Designing a minibinder for XisI

The target is the XisI protein of cyanobacteria, possibly a single domain of it. The site combines strands bearing nonpolar and aromatic side chains with neighbouring loops, one rich in polar groups.

Target sequence: MAINNYSEIIQTVIREQAELHQSGYLPIETILDIERHHYLLLQVGWIKDHWVYGSILHLDIIDCKIYIQQNNTEQVIAQRLVELGVPKTDIVIGFHSPFKRQFTDYAVG

Starting binder, 69 residues: MTELEKKIAEAARKKLSRIFELGNLSKGFVPPIVVRILERLGLDPEKSDEYELAERVVFAEYEKLEAAQ

Every structure and binding effect described here is a computational prediction, not a measurement. Each mutant is made from the baseline, the best design so far, and compared with it. All mutations are in the binder.

Q: In helix 1, L22 packs against target E74, Q75 and V76, and its backbone hydrogen-bonds to target N71. R40 has no steady contact, and D44 grazes target Y25. Is L22W/R40L/D44R predicted to engage the target more strongly?

A: No, far less strongly. The mutant has no reliable bound arrangement. Tryptophan may be too bulky here, but the three mutations cannot be separated.

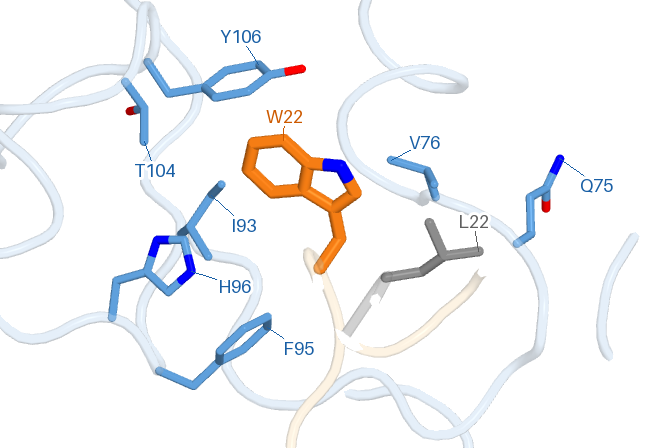
L22W near target Q75, V76 and F95, with the old side chain gray, the new one orange and target residues blue. Here and below, any dashes link polar atoms that lie close in one sampled model; the discussion ignores those that don't recur across predictions.

Q: L22V shortens that same leucine beside target E74, Q75 and V76. Is the predicted effect on affinity enhancing, neutral or detrimental?

A: Strongly enhancing, and this becomes the baseline. Valine keeps leucine's contacts, while binder S26 gains hydrogen bonds to target N72 and binder Y51 reaches target I47. The smaller side chain probably lets the binder seat better.

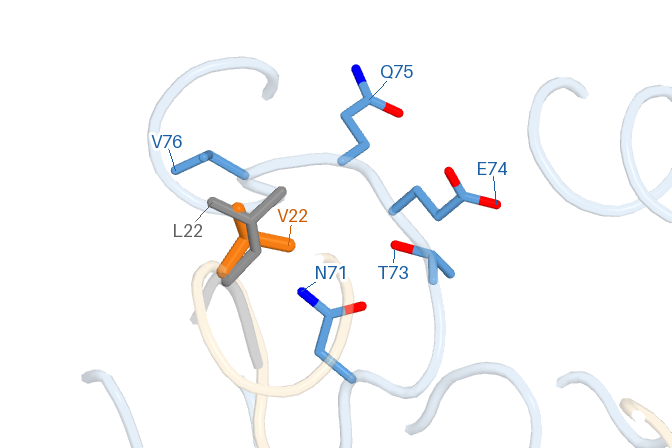
L22V with target N71, E74, Q75 and V76.

Q: Loop residue G23 skims target N71 and F95, R36 in helix 2 packs on target H21 and hydrogen-bonds to its backbone, and E52 touches target H50. In which direction does G23N/R36L/E52H push predicted binding?

A: Sharply downward. Binder N23 hydrogen-bonds to target N71, T73 and Q75, but binder V22 loses its bond to N71 and its packing on E74 and Q75. L36 makes little contact, and H52 still meets target H50. The asparagine may displace its neighbour, though it is not tested alone.

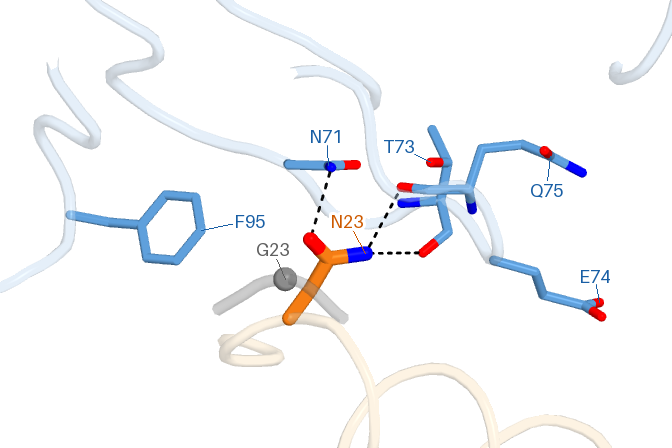
G23N with target N71, T73 and Q75.

Q: In helix 2, G28 brushes target Y53 and G54, while E39 packs on target S23 and Y25 and hydrogen-bonds to S23 and the G24 backbone. E52 touches target H50. Is G28A/E39M/E52V expected to bind less well than the baseline?

A: Yes, less well. M39 keeps the packing but loses the hydrogen bonds, and A28 and V52 have no steady contact. Losing the carboxylate that grips this target loop is a plausible cause, among several.

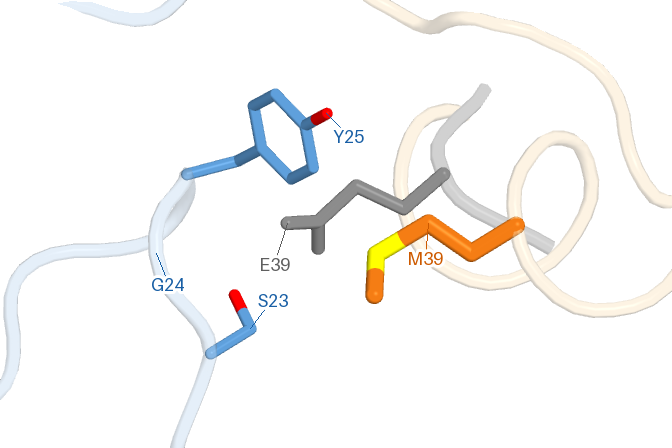
E39M with target S23, G24 and Y25.

Q: P45, in the loop after helix 2, rests on target Y25. Is P45V predicted to strengthen engagement?

A: No, it weakens it. V45 keeps Y25 and gains a backbone hydrogen bond to target K48, but binder S26 loses its bonds to target N72. A branched side chain may shift how the binder sits.

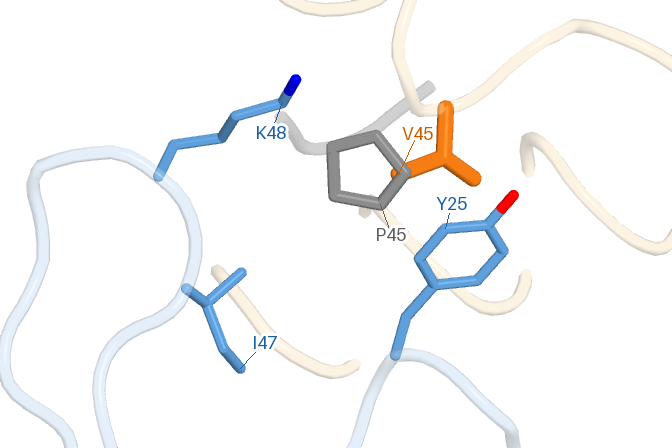
P45V with target Y25, I47 and K48.

Q: P32 in helix 2 packs on target V52. How would you classify the computed effect of P32V on affinity?

A: Enhancing, so it joins the baseline. V32 touches target Q43 as well as V52, although binder S26 loses a bond to target N72. Valine probably covers the strand surface better and, unlike proline, supplies a backbone NH to the helix.

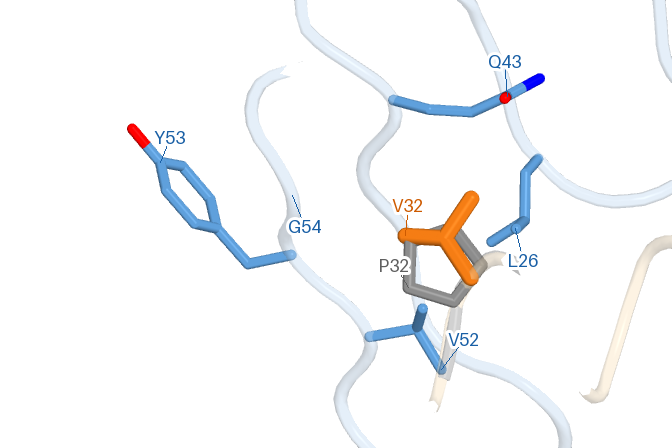
P32V with target Q43, V52 and Y53.

Q: L16 in helix 1 and E50 in helix 3 have no steady target contact, whereas R36 packs and hydrogen-bonds at target H21. Which way does L16M/R36D/E50V move predicted binding?

A: Upward, and all three mutations are carried forward. None of the new residues steadily touches the target. Binder S26 regains its bond to target N72 and binder E52 meets target H50, while binder N24 loses target Q70. The contacts do not explain the gain, but the arginine appears dispensable.

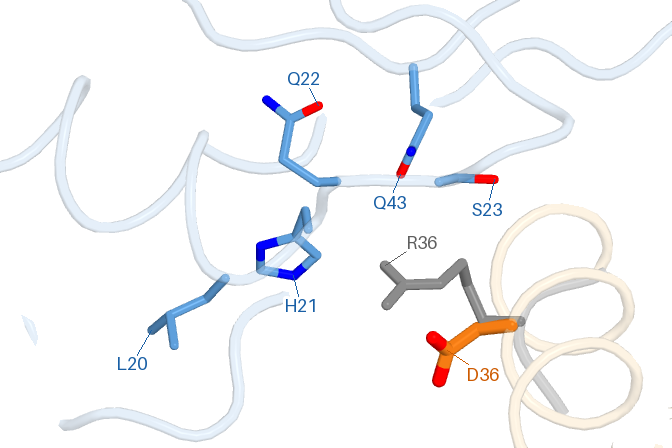
R36D with target L20, H21 and Q43.

Q: P45 now packs on target Y25 and I47. Does P45E bind less well than the baseline in the model?

A: Yes, less well. E45 makes a backbone bond to target K48 but loses both packing partners, and binder F29 slips off target G54 and S55. A long, charged side chain probably suits this nonpolar patch poorly.

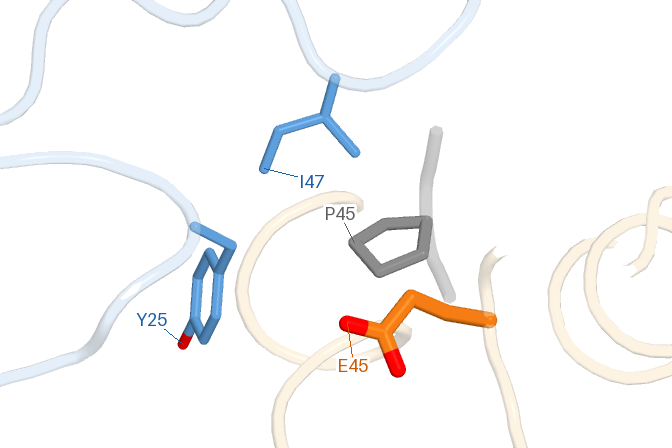
P45E with target Y25 and I47.

Q: I19 in helix 1 packs on target N72 and E74, G23 skims target N71 and F95, and Y51 in helix 3 packs on target I47 and H50. Should I19T/G23D/Y51H be expected to engage more strongly?

A: No, much less strongly. D23 forms a salt bridge with target K100, but T19 retains little contact and H51 loses I47. Binder V22 and N24 also lose their backbone bonds to target N71. As with G23N, replacing glycine may distort the loop, though the other mutations could contribute.

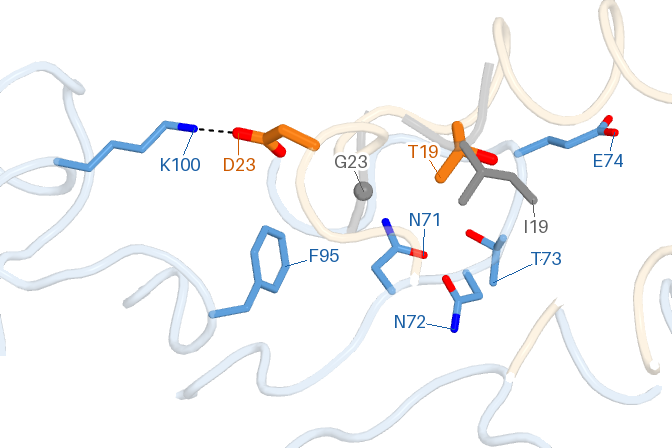
I19T and G23D with target N71, N72, E74 and K100.

Q: R18 in helix 1 packs on target E74 and hydrogen-bonds to its backbone. Is R18K enhancing, neutral or detrimental for predicted affinity?

A: Neutral, so the baseline stands. Lysine loses the bond but keeps the packing and positive charge, which seem to suffice beside this glutamate.

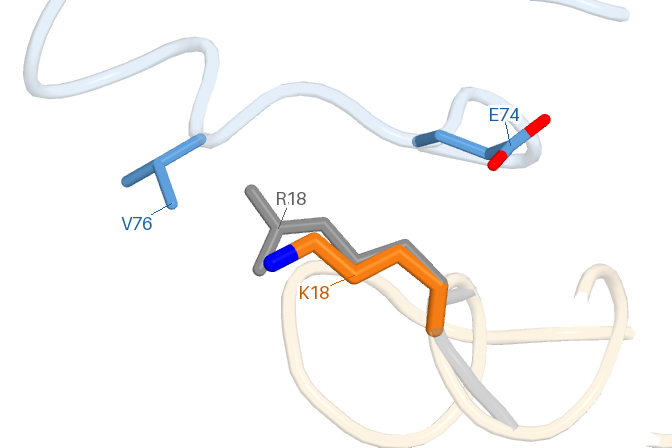
R18K with target E74 and V76.

Q: Binder loop residue L25 only grazes target N71 and N72. In which direction does L25A push computed binding?

A: Nowhere; it stays about level, and the mutation is not kept. Alanine still grazes N72, suggesting leucine adds little. Binder S26 loses its bonds to N72 at no evident cost.

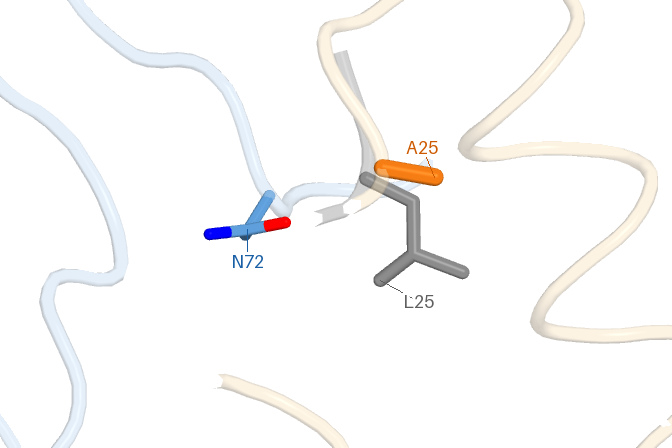
L25A with target N72.

Q: K15 in helix 1 forms a salt bridge with target E74, G28 brushes target Y53, and binder S48 lightly touches target K48. Is K15S/G28E/S48D predicted to bind less well?

A: No, about as well, and the baseline is unchanged. S15 hydrogen-bonds to E74, while E28 and D48 stay peripheral. The salt bridge looks replaceable, unless the other mutations offset its loss.

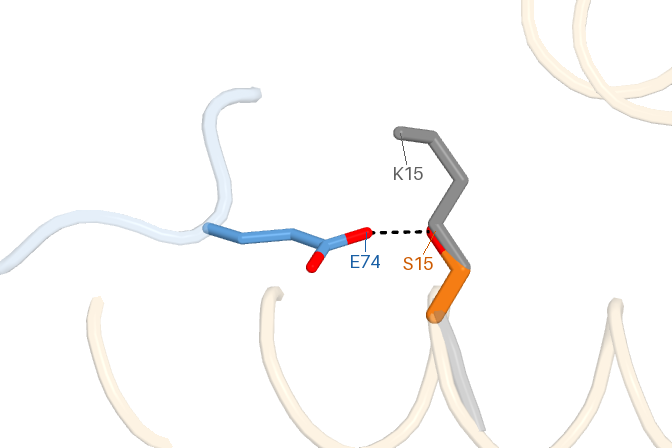
K15S with target E74.

Q: Binder L25 grazes target N71 and N72, binder S26 hydrogen-bonds to N72, and Y51 packs on target I47 and H50. Will L25F/S26Q/Y51V strengthen modelled engagement?

A: No, it weakens it. F25 stays marginal, Q26 loses the bonds, and V51 keeps only H50. Since L25A sheds the same bonds harmlessly, lost packing on I47 or added bulk in the loop is a likelier cause.

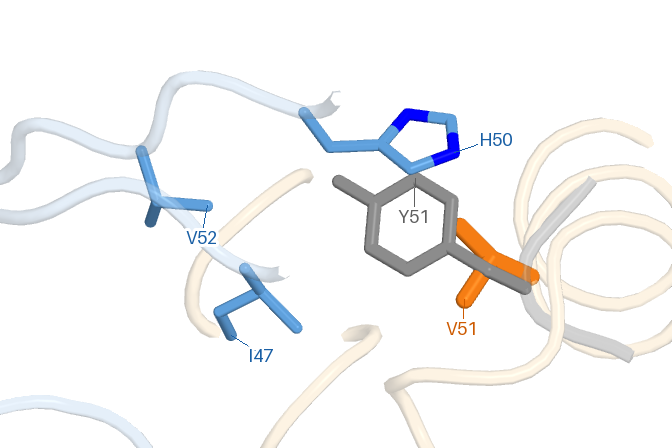
Y51V with target I47, H50 and V52.

Q: I19 lies against target N72 and E74. How would you classify the predicted effect of I19M on affinity?

A: Neutral, and it is not adopted. Methionine keeps only N72. Binder N24 gains bonds to target Q69 and Q70 as binder S26 loses those to N72, possibly an even trade.

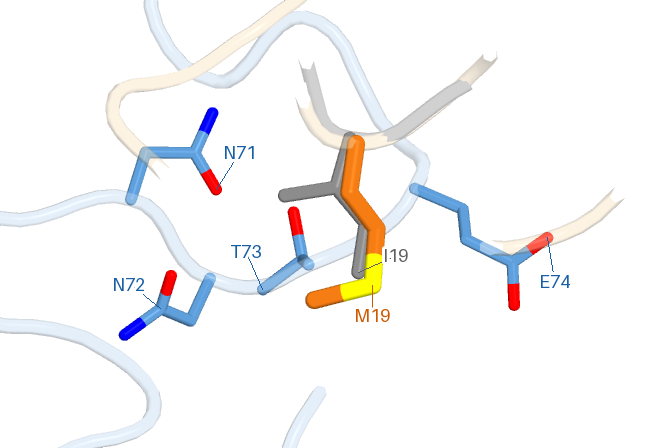
I19M with target N72 and E74.

Q: Proline 45 of the binder still covers target Y25 and I47. Which way does P45A move predicted binding?

A: Neither way, so proline stays. Alanine packs on Y25 and hydrogen-bonds to it through the backbone. Alongside P45V and P45E, this suggests that compactness matters more than the proline ring.

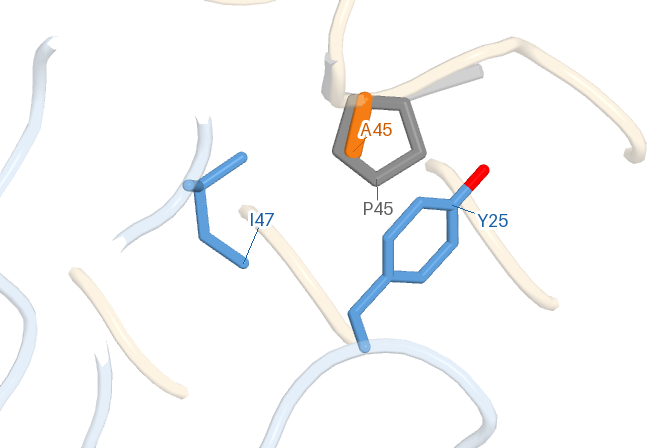
P45A with target Y25 and I47.

Q: I19 packs on target N72 and E74, F29 in helix 2 spans target G54, S55, I56 and N72, and R40 grazes target L20. Is I19L/F29P/R40M expected to bind less well than the baseline?

A: Yes, far less well. L19 keeps its packing and adds target T73, M40 has no steady contact, and P29 holds only N72. Losing the aromatic ring across the strand is the likeliest cause, though it is not isolated.

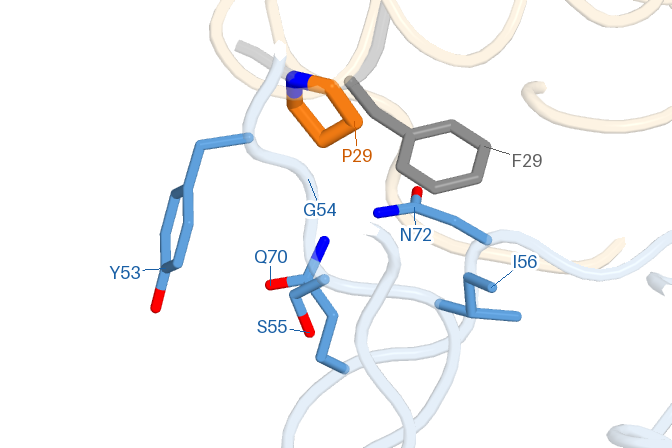
F29P with target G54, S55, I56 and N72.

The best design carries L16M/L22V/P32V/R36D/E50V. It has a confidently modelled interface and is predicted to bind far better than the start.

Final sequence: MTELEKKIAEAARKKMSRIFEVGNLSKGFVPVIVVDILERLGLDPEKSDVYELAERVVFAEYEKLEAAQ

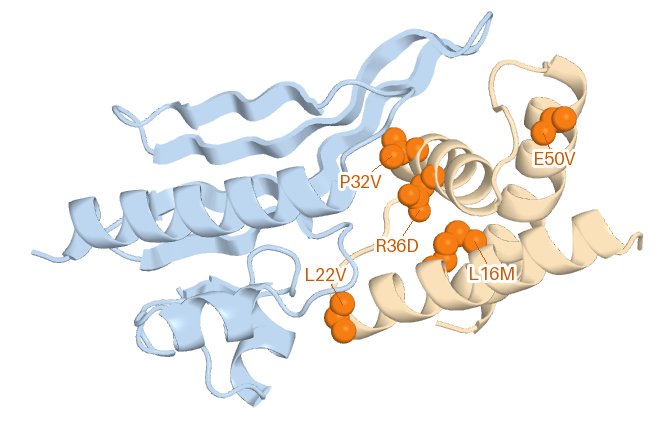
The final complex, with the target pale blue, the binder pale orange and side chains that differ from the start as orange spheres.

The predictions favor compact nonpolar side chains at three binder positions: valine at 22 against target E74 to V76, valine at 32 near target Q43, and proline or alanine at 45 on target Y25. Backbone hydrogen bonds from binder V22 and N24 to target N71 accompany the best design. On the weaker evidence of combined mutations, they also favor glycine at 23, aromatic F29 across target G54 to I56, aromatic Y51 on target I47 and H50, and the E39 carboxylate at target S23 and G24. Binder positions 15, 18, 19 and 25 tolerate some change.

The predictions disfavor valine or glutamate at 45, and probably bulk at 22 or a side chain at 23. A new hydrogen bond or salt bridge appears to be a poor exchange when it disturbs the surrounding packing and backbone contacts.